# Side-chain changes in a nanobody against a head-tail adaptor protein

The starting design was a 124-residue nanobody (VHH) that sat against a largely β-stranded face of its target, a head-tail adaptor protein. All structures and outcomes described here are computed predictions, unverified by measurement.

Target sequence: MSDKPLNPGDLNCRVILREVKSGRGPLGEVLPAAPVVMGKAWAKIEPISNRKIRSADQQQIVETCLFTLYPRRDISIDWQIVTTAGVFTVRVVDRVSHADRILITGEADIRHDRTEP

Starting design: EVQLLESGGGEVQPGGSLRLSCAASGFTIDDEIMSWYRQAPGKQREWVSTIYFGGMTEYAESVKGRFTISRDNAKNTLYLQMSSLRAEDTAVYYCAKATFDGMTGYEIITGLYWGQGTLVTVKP

Co-folded model of the target and the binder:
Amino acid sequence: MSDKPLNPGDLNCRVILREVKSGRGPLGEVLPAAPVVMGKAWAKIEPISNRKIRSADQQQIVETCLFTLYPRRDISIDWQIVTTAGVFTVRVVDRVSHADRILITGEADIRHDRTEP
Amino acid sequence: EVQLLESGGGEVQPGGSLRLSCAASGFTIDDEIMSWYRQAPGKQREWVSTIYFGGMTEYAESVKGRFTISRDNAKNTLYLQMSSLRAEDTAVYYCAKATFDGMTGYEIITGLYWGQGTLVTVKP
Repeated sequence: MSDKPLNPGDLNCRVILREVKSGRGPLGEVLPAAPVVMGKAWAKIEPISNRKIRSADQQQIVETCLFTLYPRRDISIDWQIVTTAGVFTVRVVDRVSHADRILITGEADIRHDRTEP
Repeated sequence: EVQLLESGGGEVQPGGSLRLSCAASGFTIDDEIMSWYRQAPGKQREWVSTIYFGGMTEYAESVKGRFTISRDNAKNTLYLQMSSLRAEDTAVYYCAKATFDGMTGYEIITGLYWGQGTLVTVKP
């Protein structure tokens, strides 16, 4: 009895799902690896951790979030989830723990956090 | 119902500037993925720039630093500010809206809805 049905109202964040594809642009032209939009969804976004990573005396903060979505079969490891807070790389996709949702673990460098000119 | 109407094209000398506009109707552009594409004579249509919800922007490598995508949500209008124009930028420029199918909360991209285009000519 520990699992409750998904509350649709909790999926209140709009996200864009992108696959990183080698060699193709939006019109199919040959390009370096680039993200390609594959869909959009509503998600629940929950921060799980922040870790400091030092590299050459630089400090990076890696944010890990749990994303809850309605079930879908397309999203995979190394896809990206674009949010208003930043771009997260998919690390884990859990399609088996719940019948009515998928759980995705994504990581971002939060210094990739804002739109700038 | 959906319309995208591009304007602002014309002839310009190398090094010059133009601002393209794309007036949208039938939907609200602030919630959408909006893009500019271009097609030079005899070539395939190529991606130029995209703006996402929340204002994140991306550019093709060939235009980074020279072109700026933006939108004015109050006017429901998408812009492309082009500077340092080169002969290779000569093309018909198209505004595009991503289209999706599926249920609310689970949508898959199906393609792009295109405007009619506006011609930009950079003199040799």

Residues are numbered sequentially along each chain, not by an antibody scheme. In CDR1, D31 hydrogen-bonded to target R14 through the backbone, and I33 rested on target I16. In CDR2, Y52 and F53 also met target I16, M56 lay against target V82 and V87, and Y52 and E58 made polar contacts with target R18. CDR3 followed the target strand from V37 to K40, covering it with F100 and forming main-chain hydrogen bonds through E107 and I109.

Each design below was compared with its parent, the best design up to that point.

## 1. F100Y and I108L

The first design changed F100, which covered target V37, G39 and K40, and I108, which only grazed target M38, G39, R72 and D74. Computationally, the binder carrying F100Y and I108L bound less favorably than the parent, and neither change was kept. No reliable binding geometry emerged, so the effects of the added hydroxyl and the shifted branch could not be separated.

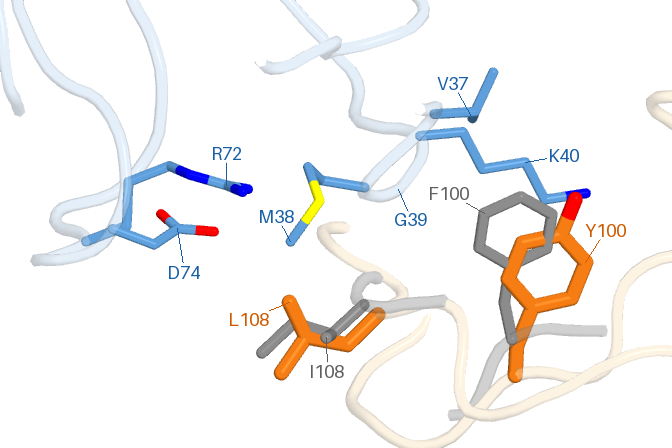
F100Y and I108L near target V37 to K40, R72 and D74, with old side chains in gray, new ones in orange and target residues in blue. Throughout, dashed lines are the polar contacts of just the one model drawn; the text goes by what most predictions agree on, which may be fewer bonds.

## 2. D31E and E58D

D31E lengthened the acid that had a backbone hydrogen bond to target R14, while E58D shortened the one paired with target R18. This variant's predicted binding was stronger than the parent's, and both changes were carried forward.

E31 formed a salt bridge with target R14, and D58 preserved the bridge to target R18. Binder W47 gained contact with target P35, binder F53 reached target K40, and binder M56 exchanged target V87 for T84. The altered acid lengths may have let the surfaces settle together more closely, although this design alone could not credit either change.

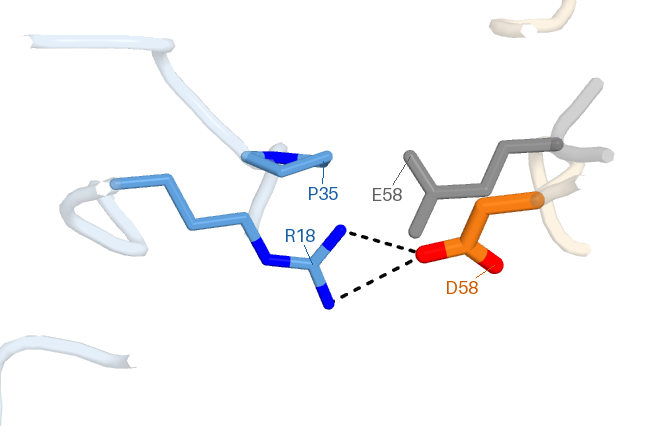
E58D beside target R18 and P35.

## 3. A98Y

A98 in CDR3, which had no consistent contact with the target, was replaced by tyrosine. With A98Y, modelled binding was better, and this design became the parent. The ring lay against target V37, probably filling space that alanine had left open. The salt bridge between binder E31 and target R14 disappeared, suggesting that it was dispensable.

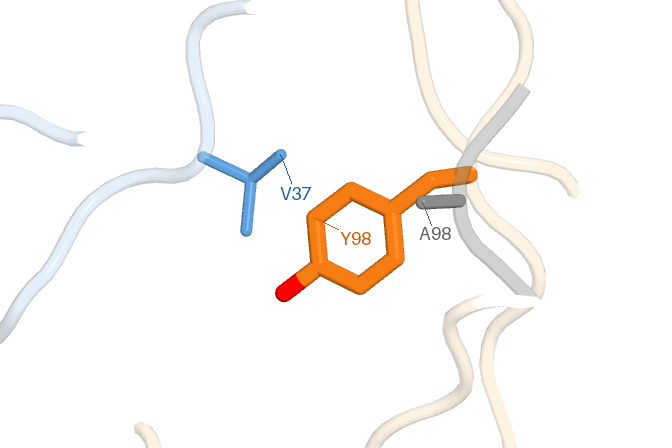
A98Y beside target V37.

## 4. F100Y and E107Q

F100Y added a hydroxyl to the ring over target V37, G39 and K40, and E107Q replaced an acid with an amide. In the parent, E107 formed salt bridges with target R14 and K40, lay along K40, and made backbone hydrogen bonds to K40 and R72. The predicted result was a large regression, and the parent was retained. The model could not place the variant reliably. Loss of charge was a plausible cause, but F100Y, also present in design 1, may have contributed.

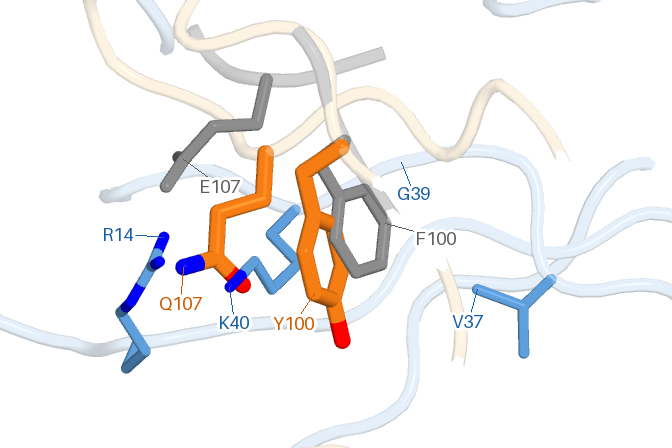
E107Q and F100Y overlaid on the parent's pose, with target R14, V37, G39 and K40.

## 5. E107T

E107T alone put a short, branched, neutral residue in place of the glutamate bridging target R14 and K40. Predicted affinity fell sharply, and the change was dropped. No well-defined complex was obtained. Threonine could in principle make the same backbone bonds, so the loss pointed to the charge or shape of the glutamate side chain.

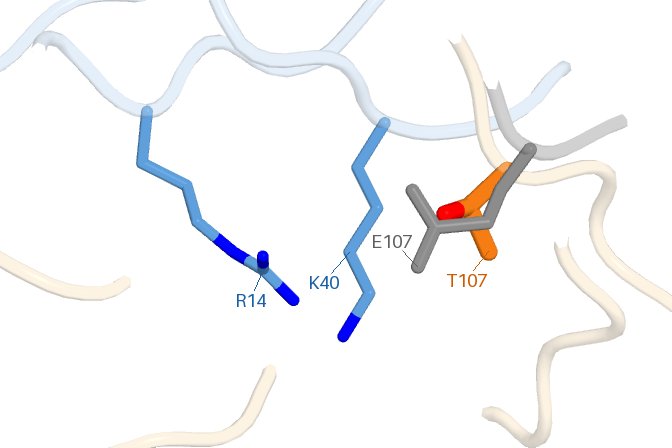
E107T beside target R14 and K40.

## 6. I33W

I33, nestled among target I16, V37 and K40, was enlarged to tryptophan. In the model, the binder carrying I33W bound far less favorably than the parent, which was kept. Its position on the target was uncertain. The indole was probably too large for a space that isoleucine already occupied.

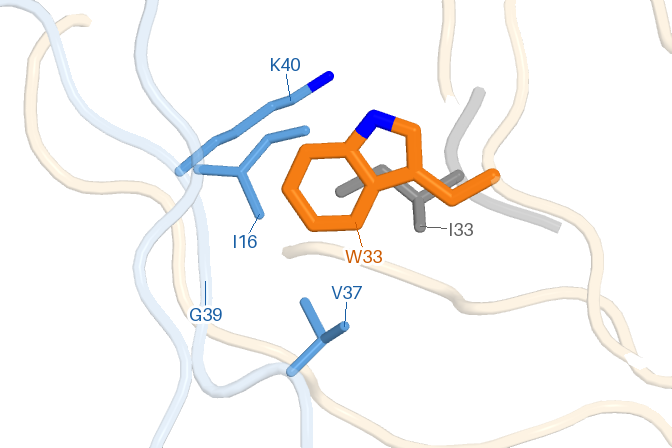
I33W among target I16, V37, G39 and K40.

## 7. M56I

M56I substituted a branched hydrophobic residue for the flexible methionine lying across target V82, T83 and T84. The variant's computed binding was on par with that of the parent, so M56 stayed. I56 touched target V82 and T84 but not T83, and binder F53 lost contact with target K40. This patch appeared to tolerate some variation in nonpolar shape.

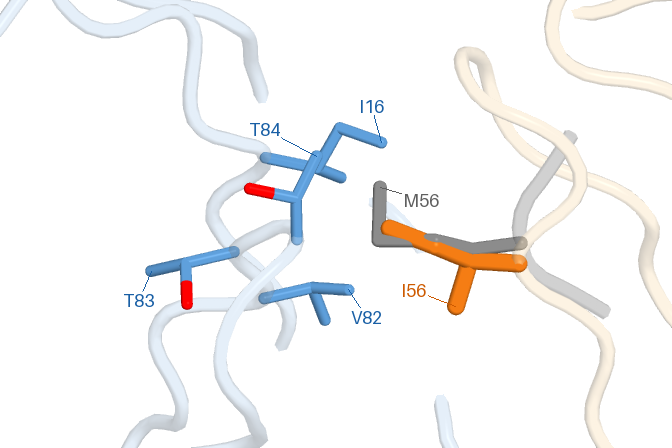
M56I near target I16, V82, T83 and T84.

## 8. M56S and Y106K

M56S shortened the side chain on target V82 to T84, and Y106K replaced a ring that leaned on target R72. Under these changes, predicted binding was much worse, and both were discarded. The model gave no dependable arrangement of the chains. Serine may have given up nonpolar contact, or lysine may have been repelled by target R72, but neither was tested alone.

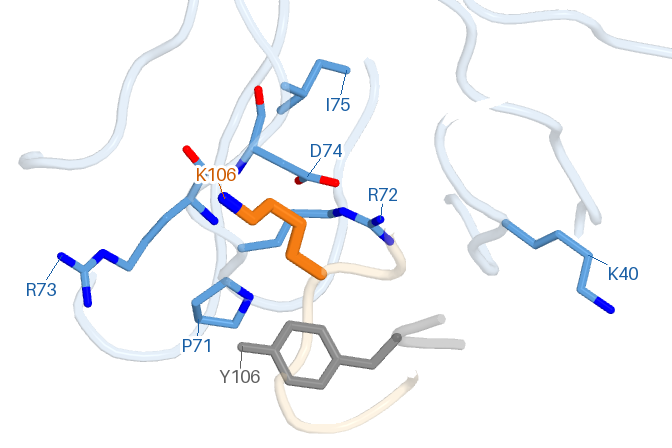
Y106K overlaid on the parent's pose, with target K40 and P71 to I75.

## 9. E107M

E107M exchanged the acid paired with target R14 and K40 for an uncharged side chain of similar reach. The prediction was a large step back from the parent, which remained in place. Although no contacts could be assigned with confidence, the result suggested that length and flexibility could not substitute for the carboxylate.

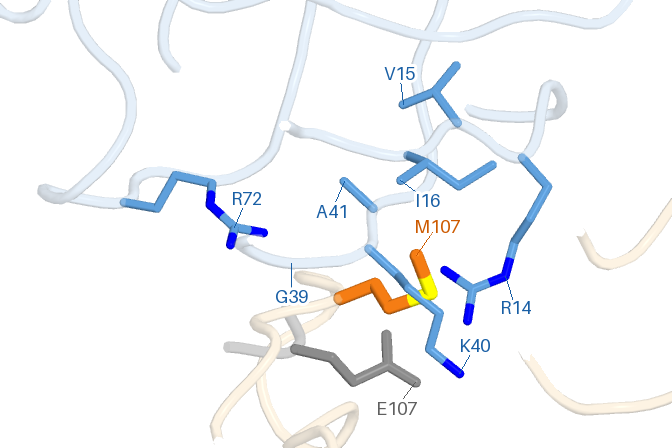
E107M overlaid on the parent's pose, near target R14, I16, K40 and R72.

## 10. F53L and M56R

F53L removed the aromatic ring that touched target R14, V15, I16 and K40, while M56R placed a charge at the contact with target V82 to T84. Expected affinity dropped steeply, and neither change was adopted. The binder had no clear docking position. Reduced coverage by leucine and the cost of partly burying arginine were both possible explanations.

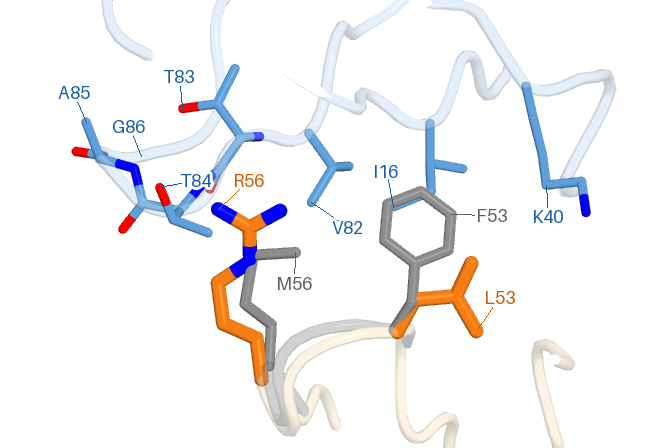
F53L and M56R overlaid on the parent's pose, with target I16, K40 and V82 to G86.

## 11. M56R and I109A

Here M56R, at the contact with target V82 to T84, was combined with I109A. I109 had rested on target V37 and M38 and shared a main-chain hydrogen bond with M38. Computationally, this binder bound far less favorably than the parent and was set aside. It yielded no trustworthy complex. Sharing M56R with design 10 made arginine a suspect, but this pair alone could not establish the cause.

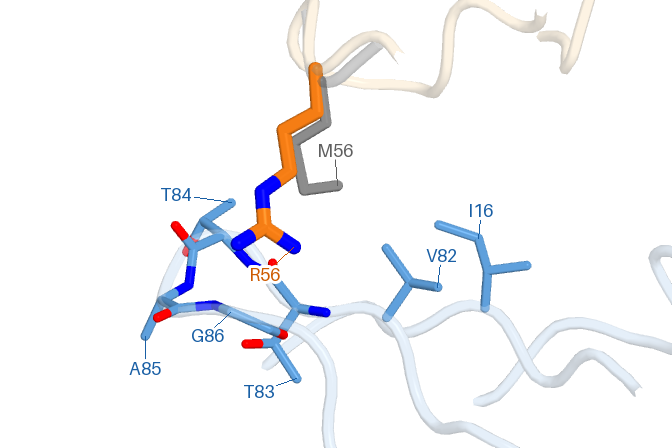
M56R overlaid on the parent's pose, with target I16 and V82 to G86.

## 12. Y52T

Y52, which pressed against target I16 and hydrogen-bonded to target R18, was reduced to threonine. Predicted binding of the Y52T variant was much weaker than that of the parent, so tyrosine stayed. No reliable interface was modelled. Threonine retained a hydroxyl but was probably too short to reach target R18 or cover I16.

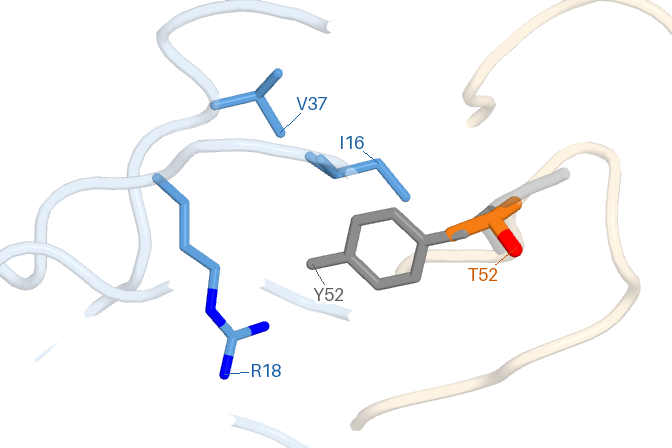
Y52T overlaid on the parent's pose, with target I16, R18 and V37.

## 13. Y52W

The same tyrosine, with its contacts to target I16 and R18, was next replaced by a larger aromatic residue. With Y52W, computed binding was far worse, and the parent was unchanged. The binding mode was unresolved. Together with design 12, this suggested that the site suited tyrosine's particular combination of ring size and hydroxyl position.

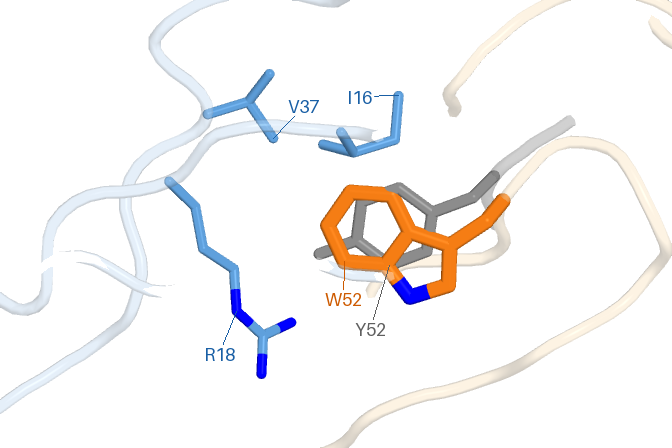
Y52W beside target I16, R18 and V37.

## 14. E107Y

E107Y introduced a polar aromatic residue where glutamate had engaged target R14 and K40. The model indicated a large regression, and the change was rejected. No convincing placement was found. Bulk may have mattered, but the feature common to glutamine, threonine, methionine and tyrosine here was the absence of negative charge.

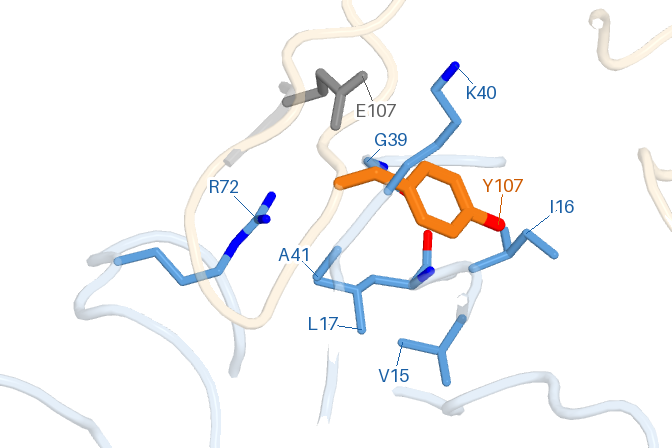
E107Y overlaid on the parent's pose, near target I16, G39, K40 and R72.

## 15. D58E

D58E restored the starting glutamate at the position paired with target R18. Predicted affinity fell, and D58 was retained. The salt bridge survived, but binder I33 lost contact with target V37 and K40, and binder F53 also parted from target K40. The longer acid may have held the binder in a less snug position. This single change supported a contribution from E58D in design 2.

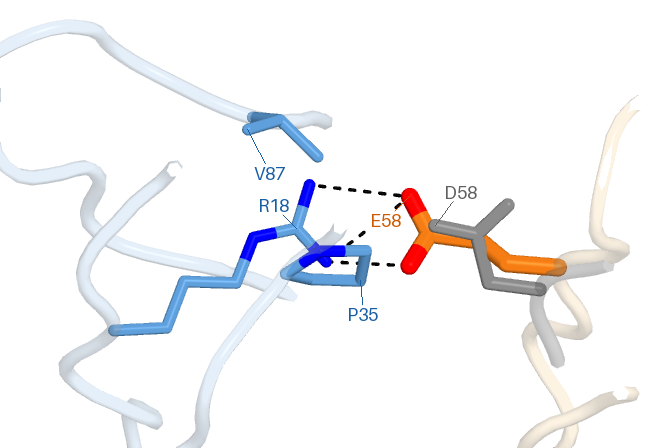
D58E near target R18, P35 and V87.

## 16. I109A

I109A was now made alone, trimming the side chain that lay on target V37 and M38. In the model, the binder carrying I109A bound more favorably than the parent and replaced it.

A109 kept its main-chain hydrogen bond and packing with target M38 but no longer touched target V37. Binder Y98 gained a hydrogen bond to the backbone of that valine, perhaps because the smaller neighbor gave it room. The result also implicated M56R as the likely cause of the loss in design 11.

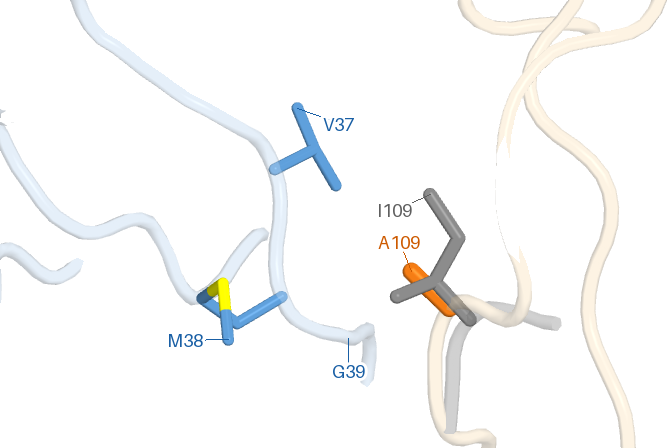
I109A beside target V37, M38 and G39.

## 17. D58R and F100D

D58R reversed the charge facing target R18, and F100D put an acid in place of the ring over target V37, G39 and K40. The predicted outcome was a major regression, and neither change was kept. The complex could not be modelled with confidence. Repulsion between arginines and loss of hydrophobic cover were both plausible, and their contributions could not be distinguished.

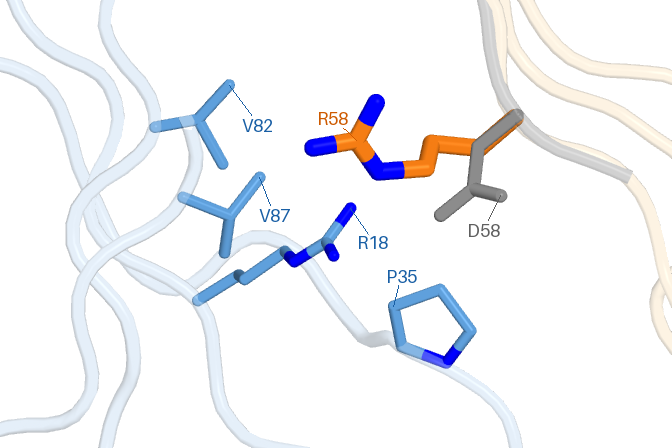
D58R overlaid on the parent's pose, with target R18, P35, V82 and V87.

## Final design and target preferences

The best design overall was design 16, which carried D31E, E58D, A98Y and I109A. Its predicted binding was far better than that of the starting design, and its interface was modelled with confidence. The framework also took part, with Q44 against target P26 and W47 against target A34 and P35.

Final design: EVQLLESGGGEVQPGGSLRLSCAASGFTIDEEIMSWYRQAPGKQREWVSTIYFGGMTDYAESVKGRFTISRDNAKNTLYLQMSSLRAEDTAVYYCAKYTFDGMTGYEIATGLYWGQGTLVTVKP

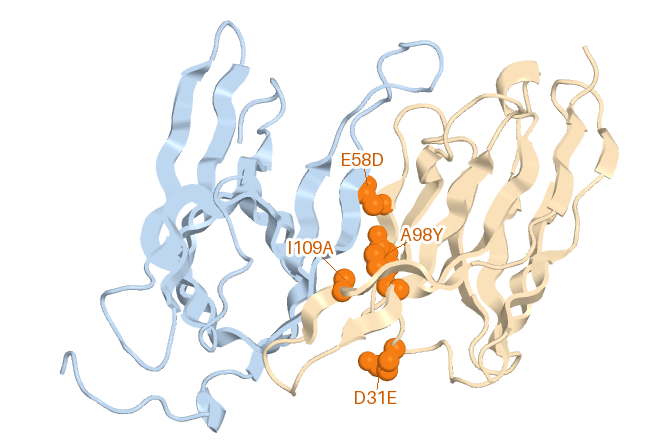
The whole final complex, with the target in pale blue, the binder in pale orange and side chains that differ from the start as orange spheres.

The predictions favored a binder whose CDR3 paired with the target backbone at M38 and K40 and covered target V37 with the rings of Y98 and F100. With Y98 present, alanine was preferred to isoleucine at binder position 109. Glutamate was strongly favored at position 107, probably because of the basic target residues nearby, although its salt bridges were not evident in the final complex.

Around target I16 and R18, the predictions favored close matching of size: isoleucine at binder position 33, tyrosine at 52 and the shorter acid, aspartate, at 58. Position 56 accepted either methionine or isoleucine against target V82 and T84. Binder F53 and F100 made broad contacts but were only changed alongside other residues, so the need for phenylalanine was less certain. No separate benefit was established for binder E31.

On the same computed evidence, the changes to avoid in the binder were neutral residues at 107, tryptophan at 33 or 52, threonine at 52 and, most likely, arginine at 56.